# Recognition of an SH3 domain-binding glutamic acid-rich-like protein by a helical minibinder

The surface covered by the binder had two parts: a patch of loops and helix edges toward the target's N-terminus, and an extended C-terminal stretch mixing hydrophobic and basic side chains. The target was an SH3 domain-binding glutamic acid-rich-like protein from Panheteroptera, and the binder was an 81-residue chain with three helices. All structures and binding effects described here were computed, and none was measured in an experiment.

Target sequence: MVIKVYTSGISGNKEVKKRQQRIMMILESKGIAYEAIDITEPGNEDDKQFMQDHAKPKEGAKHPLPPQIFNELDYCGDYEGFDVANENDELEIFLKMPLPPAPPAPVVNGKVPEPEPEVNFGKITVHRELKFRLEN

Starting binder: SPYEKLVEANRKYVEEAMEMMYEIRDNVKSISKKKKYKLLLQLIDVYDDLDEIRIESPVLSDLVDEAEDLANEVETKLIFN

Here is the predicted structure of the unmutated complex.
Amino acid sequence: MVIKVYTSGISGNKEVKKRQQRIMMILESKGIAYEAIDITEPGNEDDKQFMQDHAKPKEGAKHPLPPQIFNELDYCGDYEGFDVANENDELEIFLKMPLPPAPPAPVVNGKVPEPEPEVNFGKITVHRELKFRLEN
Amino acid sequence: SPYEKLVEANRKYVEEAMEMMYEIRDNVKSISKKKKYKLLLQLIDVYDDLDEIRIESPVLSDLVDEAEDLANEVETKLIFN
Repeated sequence: MVIKVYTSGISGNKEVKKRQQRIMMILESKGIAYEAIDITEPGNEDDKQFMQDHAKPKEGAKHPLPPQIFNELDYCGDYEGFDVANENDELEIFLKMPLPPAPPAPVVNGKVPEPEPEVNFGKITVHRELKFRLEN
Repeated sequence: SPYEKLVEANRKYVEEAMEMMYEIRDNVKSISKKKKYKLLLQLIDVYDDLDEIRIESPVLSDLVDEAEDLANEVETKLIFN
């Protein structure tokens, strides 16, 4: 039984990044083993499709945005459901599992890019080059 | 003034980025999967530039907000289409 957190590893959407980080931090602080699955990673197309097919988008949204949480193949919910369950001390019910006793922290790390080396250092000058183009 | 030149250069960058975002949004289904991944990586640089522009040119904050909303839409389309 493995908790799976479907993520976008290269998101610039600040809400997506914040929510993904908070889920992983909470799971790690409670010693819950999980696997992070990056739906944007080349080669993970089947995982992306699985998440799209089985997660529920928010009311009004066209797509279920990461993060999305599963217990193996069973959908648990999105960040909001996770957060409410955590605040109510009902996370094991939300995750469809009993919580293991005090597990060791680094079990199966979903890689979380948490370190904040602050900046890229690449001193930005006043002239920016827009590289984001469709050209072929 | 140097400040006014910086603001105008920053405005031009944001406007050009938004033009590319509209073009990609409108053509997302014709973009190959490999190109979509490359565009996702390049879009991260745009997000970073927008954050810096908001700091350098606070007068452009409304325009930057608009560009970030469009970037979020484009990112979603690149991921799911």

Each candidate was made by changing the current lead, initially the starting binder, and was compared with it.

(1) The first candidate combined p.Met20Asn in helix 1 with p.Tyr37Arg and p.Leu40Ala in helix 2, and was predicted to bind worse. The binder's Asn20 and Arg37 gained hydrogen bonds to the backbone of target Phe132 and Thr40, respectively. Its Ala40, however, hardly reached target Ile10, against which leucine had rested. The lost hydrophobic cover may have outweighed the new bonds.

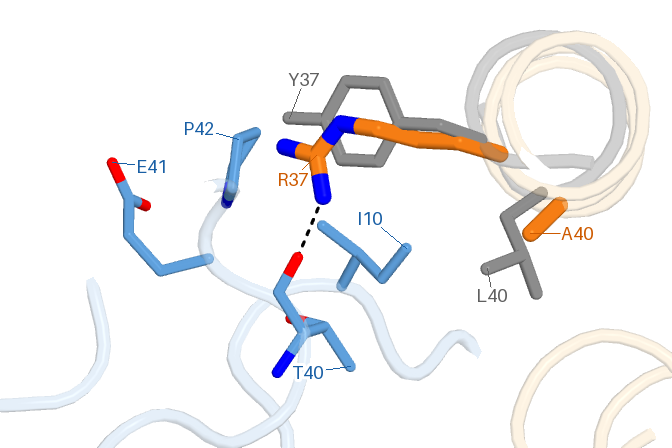
Changes p.Tyr37Arg and p.Leu40Ala near target Ile10, Thr40 and Pro42, with old side chains gray, new ones orange and target residues blue. Throughout, dashed lines are the polar contacts of just the one model drawn; a bond that most other predictions lack is treated as absent in the text.

(2) With p.Val46Asn and p.Tyr47Ser in helix 2, the modelled interface deteriorated. The binder's Asn46 still met target Phe132, but offered an amide to a ring better suited by valine. Its Ser47 hydrogen-bonded to the backbone of target Gly12 while losing the tyrosine's contact with target Asn13. Either change could have been responsible.

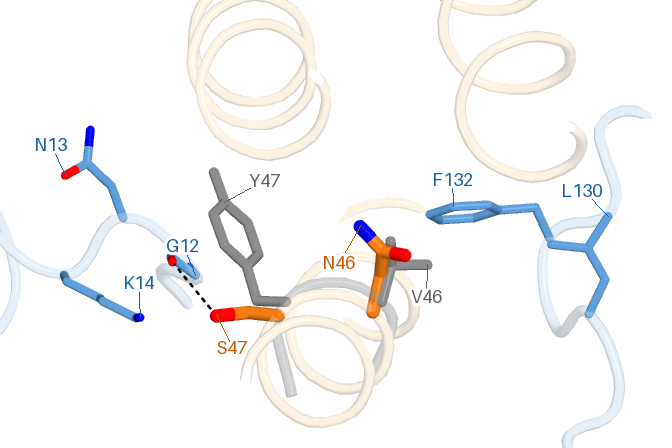
Changes p.Tyr47Ser and p.Val46Asn with target Gly12, Asn13 and Phe132.

(3) A candidate carrying p.Lys35Phe, p.Ile44Leu and p.Tyr47Leu, all in helix 2, was expected to be a much weaker binder. Its Phe35 extended the lysine's contact with target Leu134 to Arg133 and Glu135. The new leucines covered less than their predecessors, position 44 losing target Ser11 and position 47 losing target Asn13. Purely hydrophobic replacements may have suited these partly polar surroundings poorly.

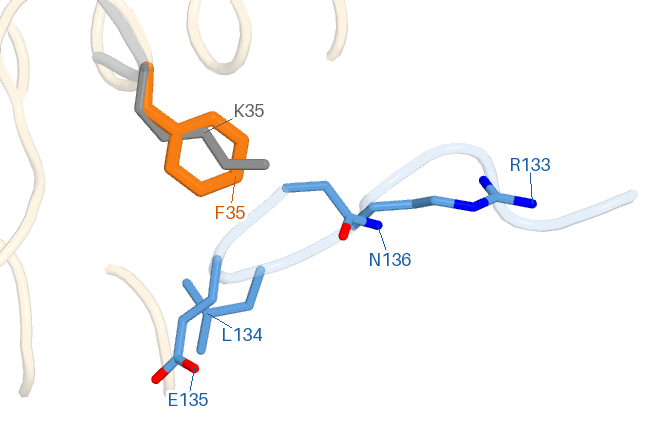
Change p.Lys35Phe beside target residues Arg133 to Asn136.

(4) Together, p.Leu40Ala and p.Asp48Thr in helix 2 were predicted to diminish binding sharply. Binder position 48 had no persistent target contact in either form. Alanine at position 40 again left target Ile10 largely uncovered, and binder Ile44 lost target Ser11. The recurrence pointed to a need for bulk at position 40, although removing the aspartate may also have mattered.

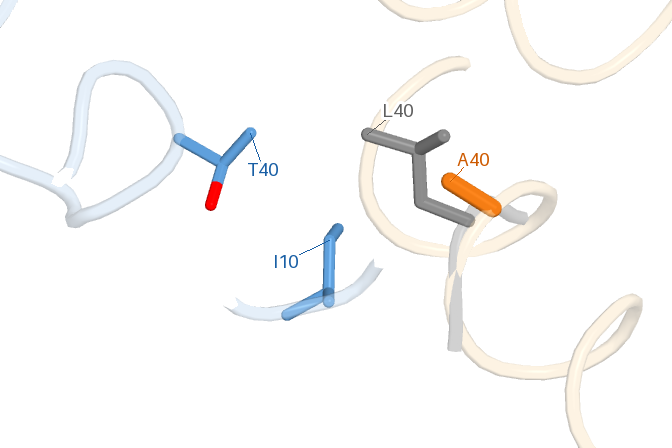
Change p.Leu40Ala opposite target Ile10 and Thr40.

(5) The helix 2 changes p.Lys35Arg and p.Glu52Tyr were predicted to boost binding. Binder position 35 shifted from target Leu134 to Glu135, an acidic neighbor suited to arginine. Position 52 exchanged a salt bridge with target Arg128 for contact with target Asn120, including a hydrogen bond to its backbone. The exchange was perhaps affordable because binder Asp49 and Glu56 still paired with Arg128. Both changes entered the current lead, their separate contributions unresolved.

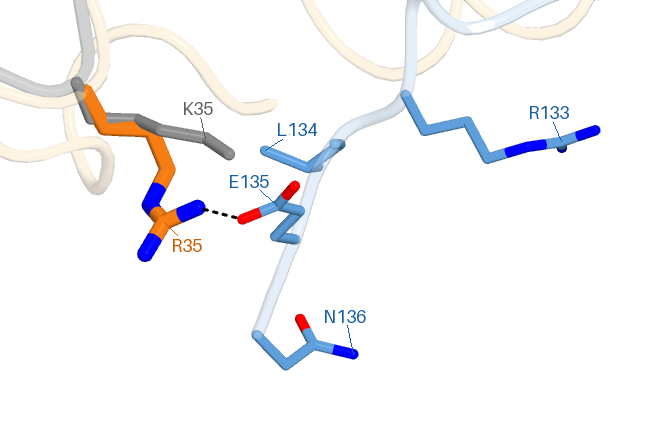
Change p.Lys35Arg alongside target Leu134, Glu135 and Asn136.

(6) When p.Leu40Gln and p.Leu43Ile were introduced into helix 2, the modelled interface deteriorated markedly. The binder's Gln40 contacted target Ile10, which leucine only grazed in the current lead. Its Ile43, however, lost the leucine's hold on target Phe132, as did binder Met21. Isoleucine branches closer to the backbone, and that shape may have disturbed the pocket around the ring.

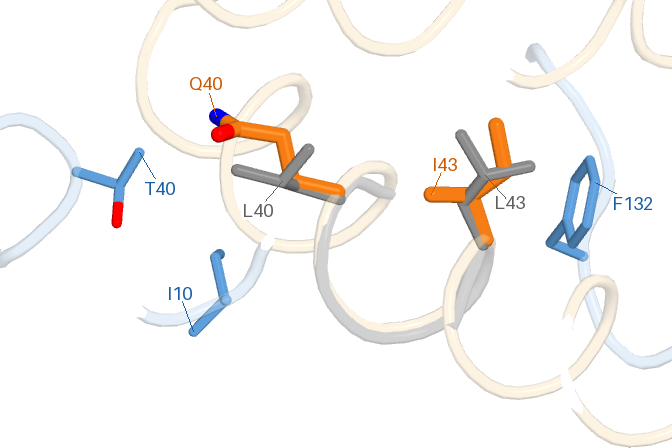
Changes p.Leu40Gln and p.Leu43Ile with target Ile10, Thr40 and Phe132.

(7) Combining p.Ala9Lys and p.Met20Asn in helix 1 with p.Ile44Gln in helix 2 left predicted binding about the same. Binder position 9 had no lasting contact before or after. The binder's Asn20 and Gln44 kept their predecessors' partners and added hydrogen bonds to the backbone of target Phe132 and Gly12, respectively. Elsewhere, binder Arg35 lost target Glu135 and binder Tyr47 lost target Asn13. Gains and losses may have cancelled, and the current lead was retained.

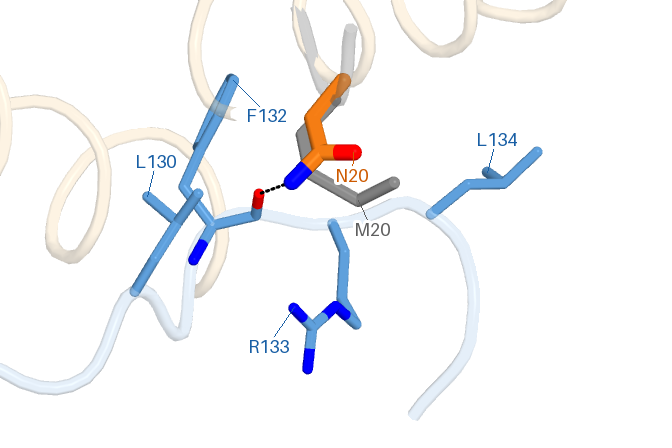
Change p.Met20Asn near target Leu130, Phe132 and Arg133.

(8) The candidate with p.Met20Val in helix 1 and p.Gln42Thr and p.Val46Leu in helix 2 was predicted to bind worse. All three positions stayed against target Phe132, while Val20 additionally reached target Leu130 and Thr42 reached target Lys131. Binder Phe80 lost target Pro66, but the contacts did not clearly explain the result.

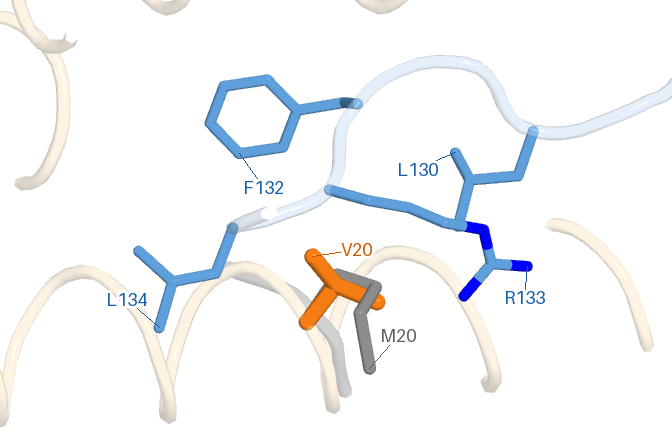
Change p.Met20Val among target Leu130, Phe132 and Arg133.

(9) With p.Ala9Lys, p.Ile44Gln and the helix 3 change p.Lys77Glu, the modelled interface improved. Binder positions 9 and 77 had no persistent target contact in either form. The binder's Gln44 preserved contact with target Ile10 and Ser11 and hydrogen-bonded to the backbone of Gly12, as an amide can beside an exposed loop. Candidate 7 had shared the first two changes, so keeping Met20 or adding Glu77 presumably made the difference. All three changes were carried forward.

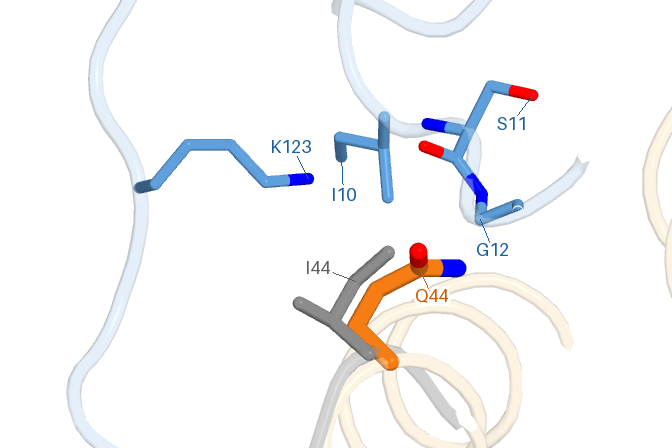
Change p.Ile44Gln beside target Ile10, Ser11 and Gly12.

(10) The pair p.Lys38Glu and p.Asp48Glu in helix 2 made no appreciable difference to predicted binding. The binder's Lys38 had only brushed target Asn136, and glutamate made no stable contact there. Position 48 remained unengaged, while binder Arg35 gained a hydrogen bond to target Asn136. These peripheral positions appeared to tolerate glutamate, but neither change was kept.

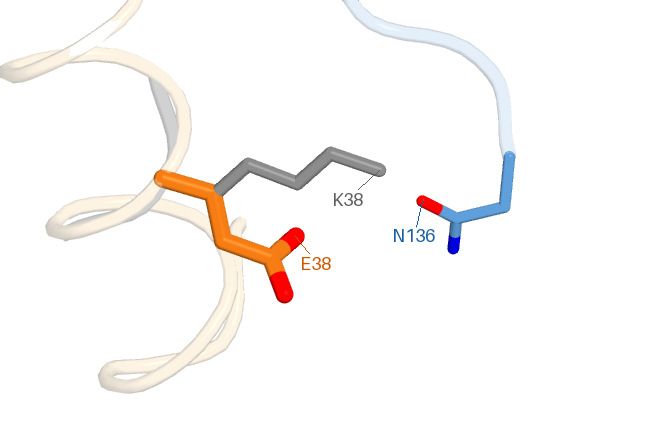
Change p.Lys38Glu near target Asn136.

(11) Introducing p.Ile31Ser, in the loop after helix 1, and p.Tyr47His, in helix 2, gave what was expected to be a weaker binder. Serine lost the hydrophobic contact that isoleucine had made with target Leu134. Histidine hydrogen-bonded to the backbone of target Gly12 but no longer touched Asn13. Every replacement of binder Tyr47 had thus accompanied a predicted decline, though none was tested alone.

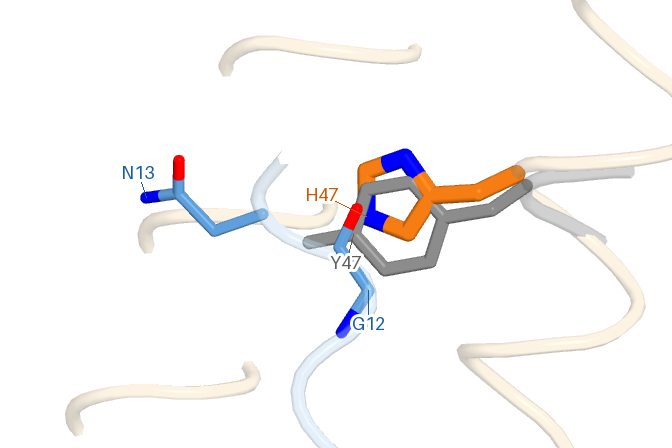
Change p.Tyr47His next to target Gly12 and Asn13.

(12) After p.Gln42Met and p.Leu43Gln in helix 2, the modelled interface was essentially no better or worse. The binder's Met42 gave up a hydrogen bond to the backbone of target Lys131 but lay against that residue and Phe132. Its Gln43 maintained the contact with target Phe132 that isoleucine had lost in candidate 6, suggesting that reach and shape mattered there more than strict hydrophobicity. The current lead stood.

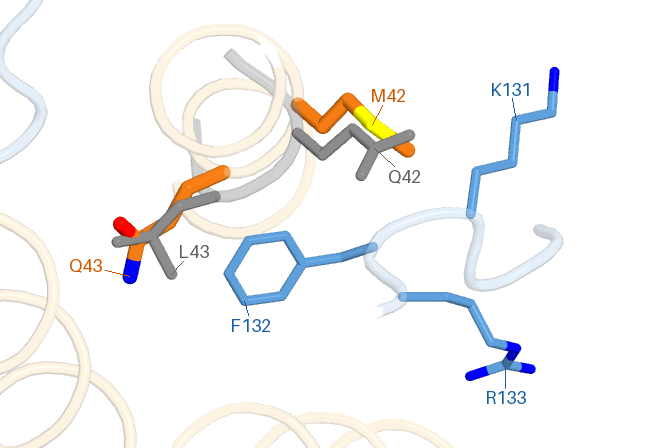
Changes p.Gln42Met and p.Leu43Gln around target Lys131 and Phe132.

(13) A candidate bearing p.Tyr37Arg and p.Leu40Phe in helix 2 was predicted to bind better. Its Arg37 relinquished the tyrosine's contact with target Ile10, stayed against Pro42 and hydrogen-bonded to the backbone of Thr40. Its Phe40, like the preceding leucine, covered target Ile10 and Thr40, but with a broader nonpolar face. Arginine had accompanied alanine in the unfavorable candidate 1, so its value may have depended on a bulky neighbor. Both changes joined the current lead.

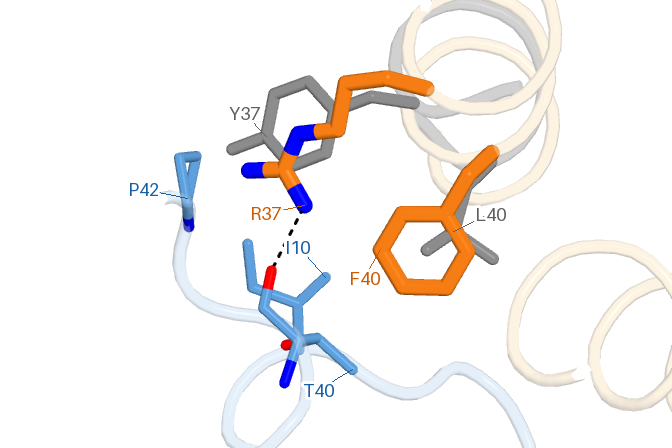
Changes p.Tyr37Arg and p.Leu40Phe against target Ile10, Thr40 and Pro42.

(14) The combination of p.Glu23Met in helix 1 and p.Glu75Asn in helix 3 was expected to be a far weaker binder. No reliable binding arrangement emerged, so the new contacts were unknown. The binder's Glu23 had touched target Leu134, close to the like charge of Glu135. Its Glu75 had hydrogen-bonded to target Ser11 and the backbone of Gly12, bonds that a shorter, neutral asparagine might have failed to sustain.

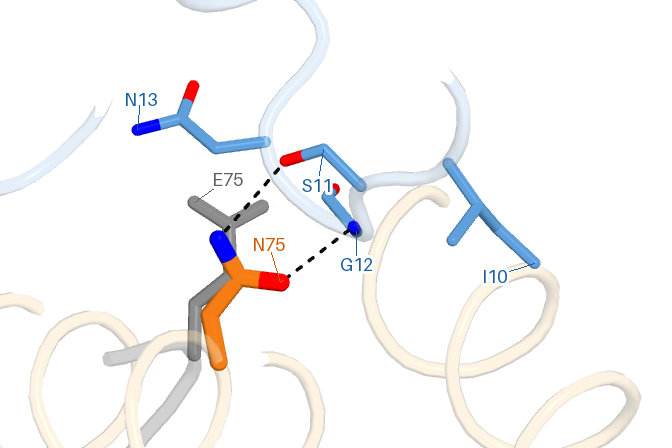
Change p.Glu75Asn at the target loop from Ile10 to Asn13.

(15) The changes p.Leu39Gln and p.Ile55Tyr in helix 2, with p.Thr76Trp in helix 3, were predicted to diminish binding greatly. Binder positions 39 and 55 lost their hydrophobic contacts with target Phe132 and Phe121, respectively. Where threonine had skimmed target His63 and Leu65, tryptophan pressed against Val16, Leu65 and Pro66. The binder shifted, perhaps to accommodate that ring, and its Tyr13 and Ala17 came away from target Leu130.

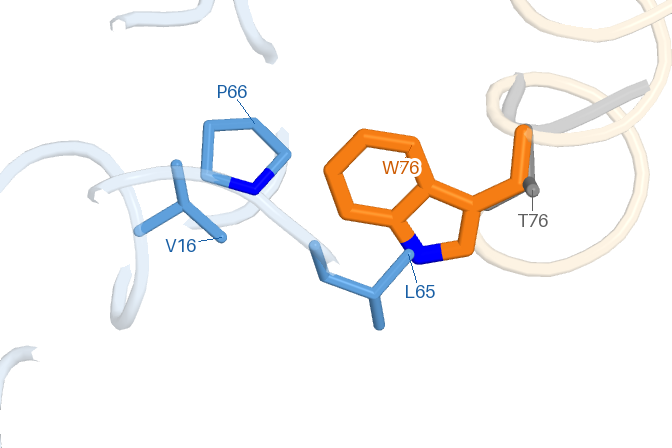
Change p.Thr76Trp near target Val16, Leu65 and Pro66, with the old binder superimposed on the new pose.

(16) With p.Tyr13Phe in helix 1 and p.Phe80Lys in helix 3, the candidate was predicted to bind much worse. Its position on the target could not be established with confidence. The binder's Tyr13 had lain against target Arg128 and Leu130, and its Phe80 among target Ile39, Met51, Gln52, His63 and Pro66. Placing a charge in that largely nonpolar pocket seemed a likelier cause than removing the tyrosine hydroxyl.

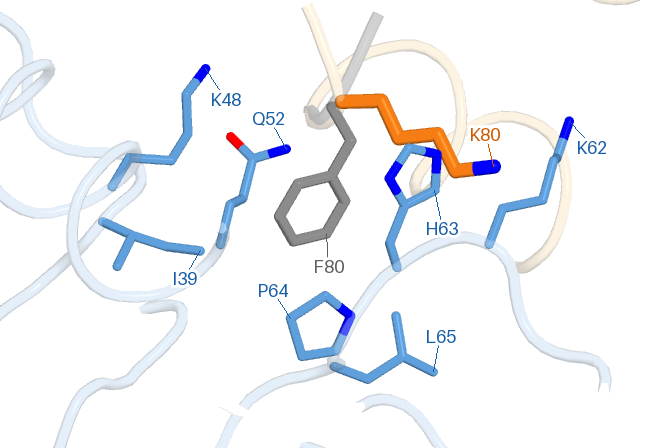
Change p.Phe80Lys near target Ile39, Gln52 and His63, with the variant superimposed on the earlier design's pose.

(17) Pairing p.Glu56Lys in helix 2 with p.Glu75Ser in helix 3 was predicted to diminish binding severely. Again, no dependable arrangement was found. Lysine put a like charge where binder Glu56 had formed a salt bridge with target Arg128, and serine was probably too short to reproduce the bonds of binder Glu75 to target Ser11 and Gly12. Either loss could have been decisive.

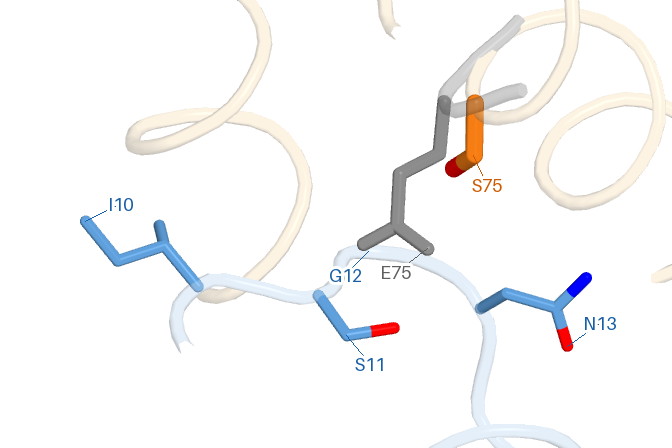
Change p.Glu75Ser beside target Ser11, Gly12 and Asn13.

Candidate 13 was the best design overall and was expected to be a much stronger binder than the starting sequence. It carried p.Ala9Lys, p.Lys35Arg, p.Tyr37Arg, p.Leu40Phe, p.Ile44Gln, p.Glu52Tyr and p.Lys77Glu. In its confidently modelled interface, binder Lys9 hydrogen-bonded to target His127, and binder Arg35 to the backbone of target Leu134 and Glu135.

Final binder: SPYEKLVEKNRKYVEEAMEMMYEIRDNVKSISKKRKRKLFLQLQDVYDDLDYIRIESPVLSDLVDEAEDLANEVETELIFN

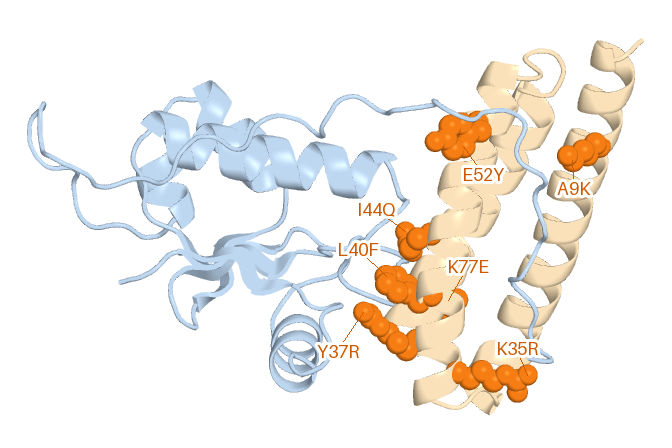
The final complex, with the target pale blue, the binder pale orange and side chains differing from the start as orange spheres.

The predictions favored a binder that held both parts of the target surface, although every change was tested in company. Along the C-terminal stretch, target Phe132 and Leu134 were enclosed by mostly hydrophobic side chains, including binder Met20, Met21, Ile24, Ile31, Leu39, Leu43 and Val46. Binder Tyr13 covered target Leu130, and acidic residues at binder positions 49 and 56 complemented target Arg128.

On the other patch, the predictions favored a bulky nonpolar residue at binder position 40 over target Ile10, tyrosine at 47, glutamate at 75 for target Ser11 and Gly12, and phenylalanine at 80 in the pocket by target Met51. Long side chains able to bond to the target backbone suited binder positions 35, 37, 44 and 52, although such bonds alone did not ensure a predicted gain. The combinations to avoid were those that shortened binder position 40 or 75, replaced Tyr47, put isoleucine at 43 or tryptophan at 76, introduced a positive charge at 56 or 80, or made positions 31, 39 or 46 polar.